# Editing a minibinder against an ABC transporter subunit

The target is the ABC-2 type transport system ATP-binding protein from Bacillota.

Target sequence: MNALEIKNLTKVFDKVTPIKNLNLSVKTGNIFGFLGKNGAGKTTTLKMITGLIKPTSGDIFIKDKKVILGGGTTNCHIGFLPDVPEFYGYMTPREYLKLSGELYGMNSRHINERSQDLLNLVGLDGVNSNRRIGGFSKGMKQRLGIAQALIHNPELILLDEPTSALDPVGRREILDIISSLNHKHTVIFSTHILSDVERICDTIGVLNEGSLSLEGSIEDIKQIYSSQNLKVQILEKDHLKEILKAFSAFDTVKNIRLTDDTLMIYSNNIALCSRNICSFLNNKGLTLKHLEIYECNLEEVFMEVIKNE

Starting binder: MTPEERARKEMVKEVLRRLVRWYQRLGESQEYIQLALYGLIPILVQVMSLEDAEESVDEVMEEFS

Structure prediction before any mutation:
Amino acid sequence: MNALEIKNLTKVFDKVTPIKNLNLSVKTGNIFGFLGKNGAGKTTTLKMITGLIKPTSGDIFIKDKKVILGGGTTNCHIGFLPDVPEFYGYMTPREYLKLSGELYGMNSRHINERSQDLLNLVGLDGVNSNRRIGGFSKGMKQRLGIAQALIHNPELILLDEPTSALDPVGRREILDIISSLNHKHTVIFSTHILSDVERICDTIGVLNEGSLSLEGSIEDIKQIYSSQNLKVQILEKDHLKEILKAFSAFDTVKNIRLTDDTLMIYSNNIALCSRNICSFLNNKGLTLKHLEIYECNLEEVFMEVIKNE
Amino acid sequence: MTPEERARKEMVKEVLRRLVRWYQRLGESQEYIQLALYGLIPILVQVMSLEDAEESVDEVMEEFS
């Protein structure tokens, strides 16, 4: 079942259209990776999901309830992490979580129990109970923000660039926390960092210039592309640029690039593509050094999808 | 506004009043406090409309102006 459905979503601001006819579904209990460059429309999409921004057209459903700007929330509870604001530096973590829980209408006993569990979850349980947030590192503030986003036990958690501006250790620790939410919560995790997506996400969507260029499970995407790639090397290296141009014109070649004297070819008909390559090289008197069907990594898949735009 | 919505708005405003008093004891300016309360709008829209959330912040800030 889907925790989130986005149908034909478009957003226009004056002279720009950051989101163009976006369609997306996220299954309950999954971690969905929303991958794209900064400015691709990720934050705008997340704000529309929360109801903070009204779409120009299209609809968003959380657990079958339509999201409406300014008309109150759906009955679905959303945890959203864009802001652990500097304004709360005087508070302890428990005071901050209490503030948040009270705004959701939770009673004190429930808040106390949730706060303890969440501080454990985000790795802040060892912090002195009197320590003020103002003295926290960026990574500690981010952990507290995740705890705050979870205080009311939301069905859907939206994390906008949660690893941004963290050192490598802090980034890994945040990803581990997000990964631990799997199956208990539905998570939408935005990032421009491909390795973050590969590490913790079940499914991905690649947002490019307002549209979704790729969507699916990481495992399925890797499997589909892994047997559709060729590495080709020839002995006559001075012919490589000519060969690149010639091979790019083949019907069986969907994408081709030259890296370190190796032609990297994506084809949806490997058998025919391989035969065409061999035939061409033979007719030109060129010597095949290496031909291999290989498994590509997710970065290669991402680059191929972006180039077809 | 339904009775449930009115009760929720009043509960939210009471929490906001406590927050304003907290910042006043710390010596913060009216402008700083207003920004801090507006920083809660992303939480508030999960339990009320955006209009009610902004109105709640504005009404509380006026009570202390």

Every structure and binding effect described here is computed, and none has been measured.

## 1. W22R and G39Q

What do W22R and G39Q do to the starting binder?

Prediction: Predicted affinity decreases, so the start remains the running best. Arg22 forms a salt bridge with target Glu95, where tryptophan only rested, and Gln39 gains a backbone hydrogen bond to target Tyr88. However, the binder shifts and its Leu26 and Glu28 leave target Tyr90, which may outweigh those gains.

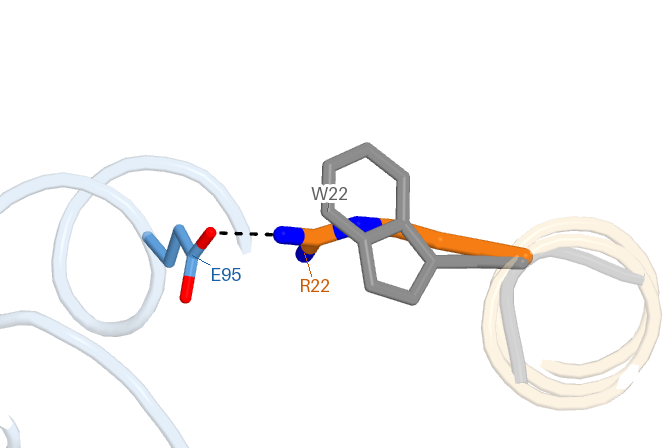
W22R beside target Glu95, with the old binder laid onto the new pose (old side chain gray, new orange, target blue). Throughout, dashed lines are the polar contacts of just the one model drawn; the text counts only contacts that most of the models share.

## 2. I43W and V45N

How does the second helix take I43W and V45N?

Prediction: Predicted affinity decreases sharply. Binder Ile43 lay against target Leu103, Tyr104 and Gln148; tryptophan, perhaps too bulky there, meets Tyr88 and Tyr96 instead. Binder Asn45 stays against target Leu52 and adds a backbone hydrogen bond to Asn75.

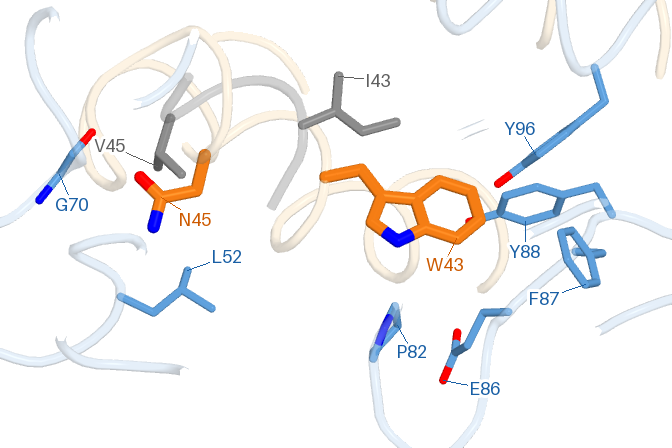
I43W and V45N with target residues including Leu52, Tyr88 and Tyr96.

## 3. E28R and I43V

What if I43V accompanies the loop edit E28R?

Prediction: There is a large decrease in predicted affinity. The binder cannot be placed reliably, so contacts offer no explanation. Valine shortens a hydrophobic side chain, and arginine reverses the charge of a residue that hydrogen-bonded to target Tyr90; either could matter.

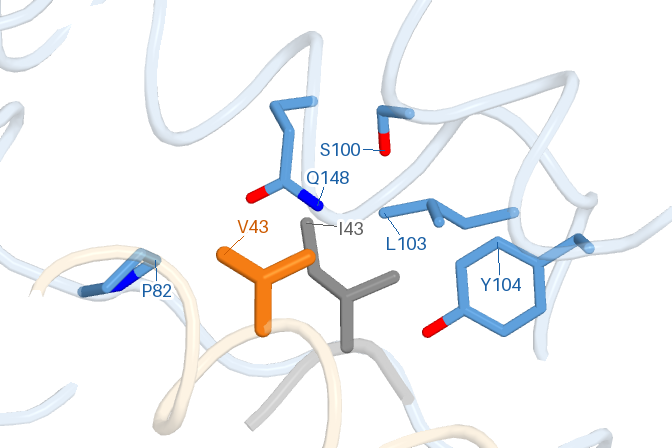
I43V with target residues including Leu103, Tyr104 and Gln148.

## 4. L26I and L35V

Do two conservative edits, L26I and L35V, make a difference?

Prediction: Predicted affinity decreases greatly. Binder Ile26 still meets target Tyr90, but the shorter Val35 hardly reaches target Phe87. Binder Ala36 also loses its backbone hydrogen bond to target Tyr88. Both new residues branch near the backbone, which may strain their helices.

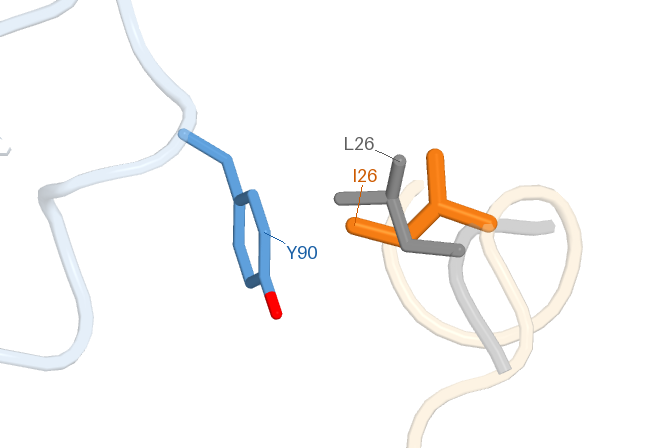
L26I beside target Tyr90.

## 5. L26Y and Q46F

What comes of adding aromatic rings through L26Y and Q46F?

Prediction: The pair brings a steep decrease in predicted affinity. Binder Tyr26 keeps target Tyr90. Phe46 retains glutamine's target partners, Ile78 and Tyr104, and adds Thr50, Asn75, Gly79 and Phe80. Binder Ile43 loses target Tyr104, possibly through crowding, though the contacts explain little.

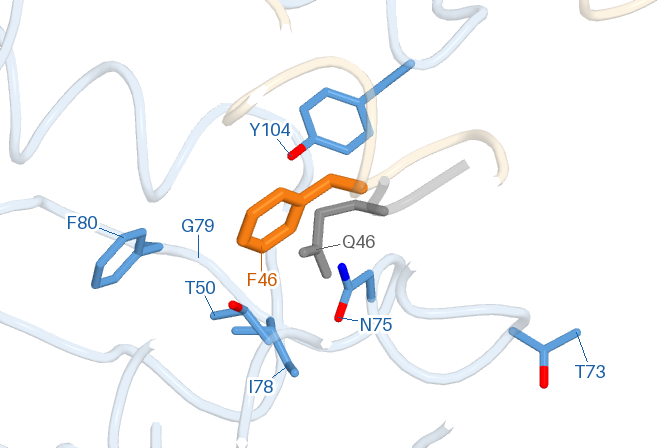
Q46F with target residues including Thr50, Ile78, Phe80 and Tyr104.

## 6. W22R and Y23F

How does W22R fare alongside Y23F in the first helix?

Prediction: Predicted affinity increases, and this design becomes the running best. Arg22 forms a salt bridge with target Glu95 and leans on Tyr90. Lacking a hydroxyl, Phe23 gives up the hydrogen bond to the backbone of target Phe87 but touches Tyr88 as well as Tyr90. Charge pairing and aromatic packing together may offset binder Glu28's lost hold on target Tyr90.

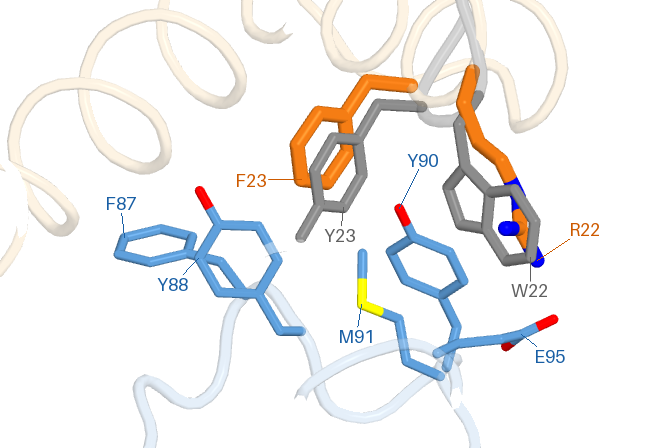
W22R and Y23F with target Phe87, Tyr88, Tyr90, Met91 and Glu95.

## 7. L19S and Y32F

With Arg22 and Phe23 carried forward, what follows from L19S and Y32F?

Prediction: Predicted affinity decreases markedly. Binder Leu19 sat against target Tyr88 and Leu99, whereas the small, polar serine only grazes Leu99, probably leaving a gap. The binder shifts, and its residue 32 trades target Phe87 for Tyr90.

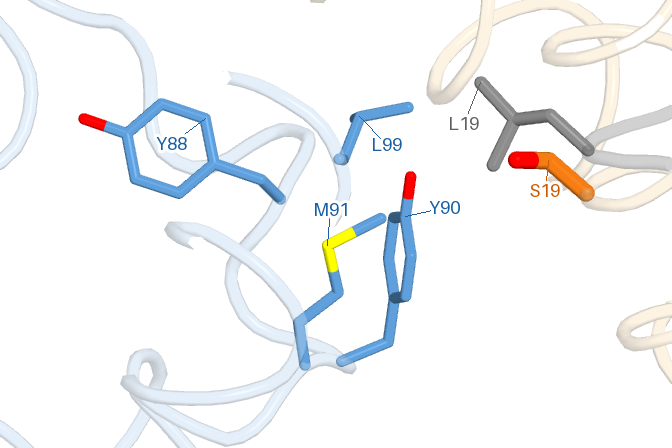
L19S with target Tyr88, Tyr90, Met91 and Leu99.

## 8. A36I and Q46E

Where do A36I and Q46E, both in the second helix, lead?

Prediction: They lead to a large decrease in predicted affinity, with no dependable binding arrangement. Isoleucine might crowd target Phe87 and Tyr88, where alanine fitted. Glutamate would bring a charge beside the largely nonpolar target Ile78 and Tyr104.

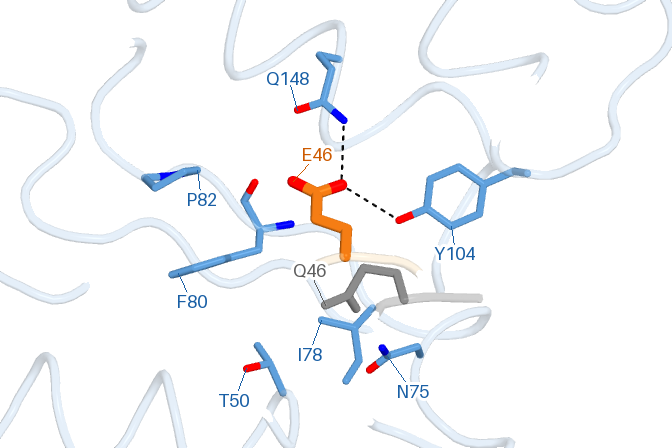
Q46E with target residues including Ile78 and Tyr104.

## 9. L26I and L35I

Does rearranging two leucines, through L26I and L35I, change anything?

Prediction: Predicted affinity decreases. Binder Ile26 holds on to target Tyr90, while Ile35 loses target Phe87 and finds no stable partner. Leucine and isoleucine are equal in size, so branching is a likely cause, at either position.

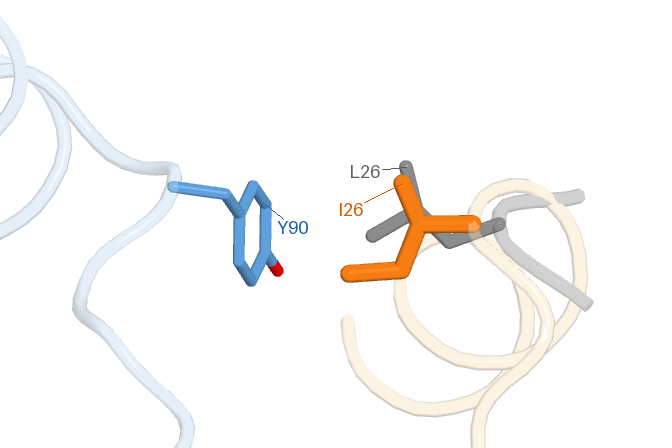
L26I next to target Tyr90.

## 10. L19D and L40V

What happens with L19D in the first helix and L40V in the second?

Prediction: Predicted affinity decreases steeply, and the binder's placement is uncertain. Both leucines covered target Tyr88 and Leu99, with Leu40 also reaching target Leu103. A charged aspartate and a shorter valine plausibly suit this hydrophobic surface poorly.

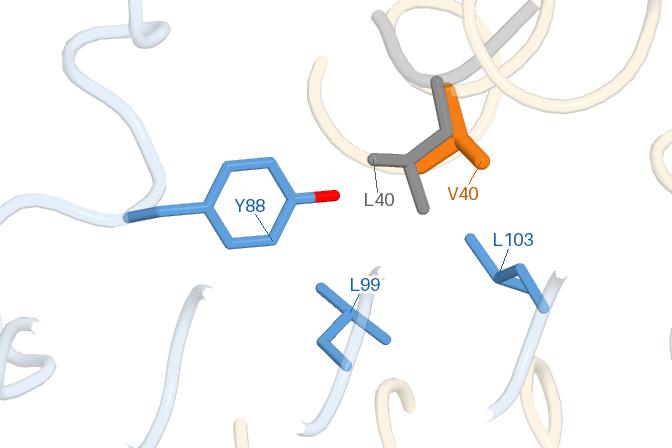
L40V laid onto the earlier design's pose, with target Tyr88, Leu99 and Leu103.

## 11. Q46W and L50I

How about Q46W, with L50I in the third helix?

Prediction: A large decrease in predicted affinity follows, without a trustworthy model of the complex. Tryptophan may be too big for the site at target Ile78 and Tyr104. Binder Leu50 only skimmed the target, but its edit could also contribute.

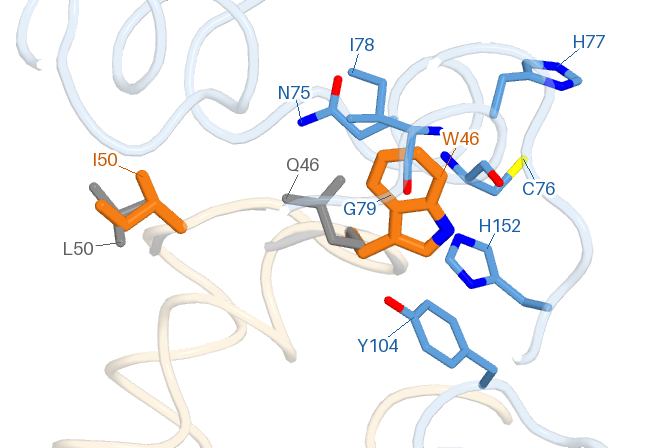
Q46W and L50I laid onto the earlier design's pose, with target residues including Cys76, Ile78 and Tyr104.

## 12. M11K and Q46L

And if Q46L comes with M11K in the first helix?

Prediction: Predicted affinity increases, and both edits join the running best. Leu46 keeps target Ile78 and Tyr104, adds Thr50, and forms a hydrogen bond between its backbone and that of target Cys76. Lys11 loses methionine's contact with target Gly105. A medium-sized hydrophobic residue seems to suit position 46, though neither edit is tested alone.

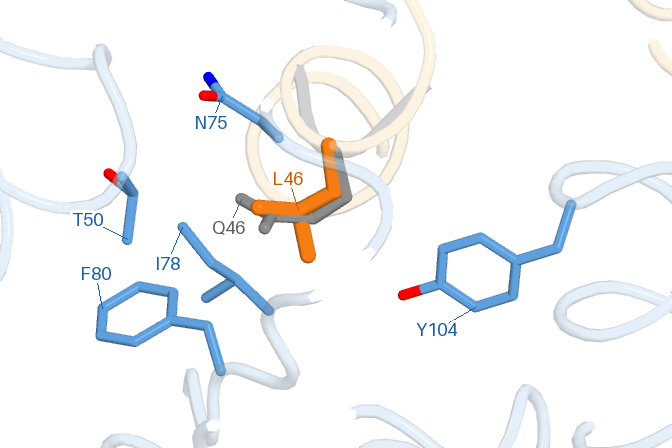
Q46L with target Thr50, Asn75, Ile78, Phe80 and Tyr104.

## 13. L37R and V47I

What is the effect of L37R and V47I in the second helix?

Prediction: Predicted affinity decreases greatly. Ile47 reaches target Leu103 in addition to Tyr104, while Arg37 loses leucine's faint touch on target Tyr88. Binder Tyr32, Leu35 and Ala36 all part from target Phe87, though these losses need not be the cause.

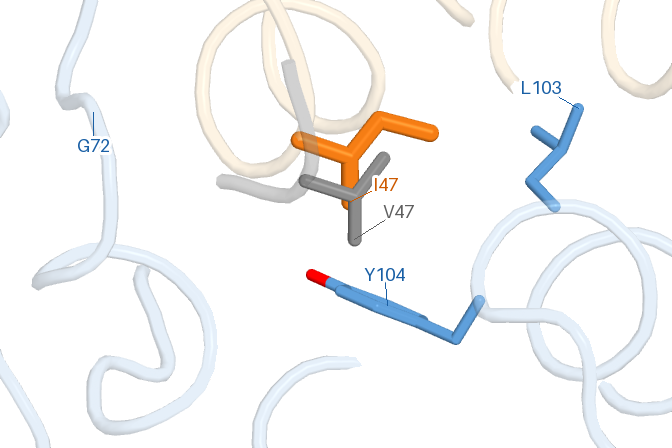
V47I with target Gly72, Leu103 and Tyr104.

## 14. L35W and G39Q

How does the same helix respond to L35W with G39Q?

Prediction: An increase in predicted affinity makes this the running best. Gln39 rests against target Glu86, where glycine merely brushed Pro85. Trp35 leaves target Phe87 and scarcely meets Glu86. Binder Tyr32 and Ala36 also leave Phe87, so that target contact appears dispensable. Binder Ala36 and Leu40 gain packing with target Tyr88 and Leu103 respectively, which may help.

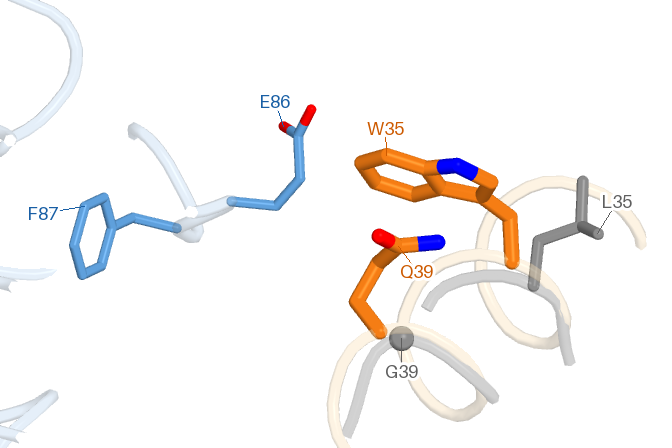
L35W and G39Q with target Glu86 and Phe87.

## 15. A36Q and M48N

What do A36Q and the loop edit M48N bring?

Prediction: Predicted affinity decreases sharply. Gln36 keeps alanine's contacts with target Tyr88, and Asn48, like methionine, only grazes target Gly72. Binder Leu46 loses its backbone hydrogen bond with target Cys76, a possible but incomplete explanation.

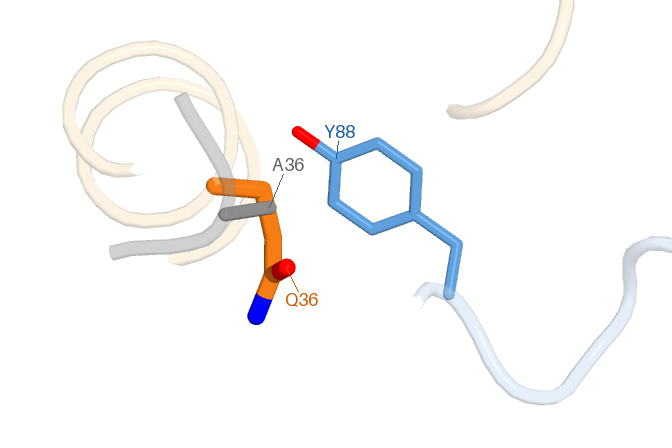
A36Q beside target Tyr88.

## What the target wants

Design 14 is the overall best, carrying M11K, W22R, Y23F, L35W, G39Q and Q46L. Its predicted affinity is far above the start's, and its interface is modelled with confidence.

Final binder: MTPEERARKEKVKEVLRRLVRRFQRLGESQEYIQWALYQLIPILVLVMSLEDAEESVDEVMEEFS

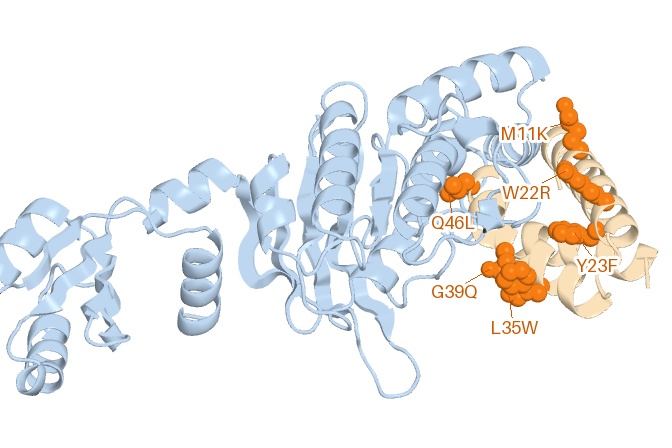
The final complex, with the target pale blue, the binder pale orange and side chains that differ from the start as orange spheres.

In the binder's first helix, the predictions favor Arg18 and Arg22 opposite target Glu102 and Glu95, and hydrophobic Leu19, Phe23 and Leu26 over target Tyr88, Tyr90 and Leu99. Binder Val15, Leu40, Ile43, Leu44 and Val47 supply aliphatic cover for target Leu103 and Tyr104, while binder Pro42 and Val45 meet target Leu52. The favored second helix also has a small Ala36 at target Tyr88, Gln39 at target Glu86, and a medium-sized Leu46 at target Ile78.

The predictions disfavor designs with polar residues at binder position 19, larger ones at 36, tryptophan or valine at 43, aromatic or acidic ones at 46, or branching near the backbone at 26 and 35. Because edits come in pairs, these preferences are inferences, and context matters: W22R and G39Q decrease predicted affinity together in the starting binder, yet both belong to the best design.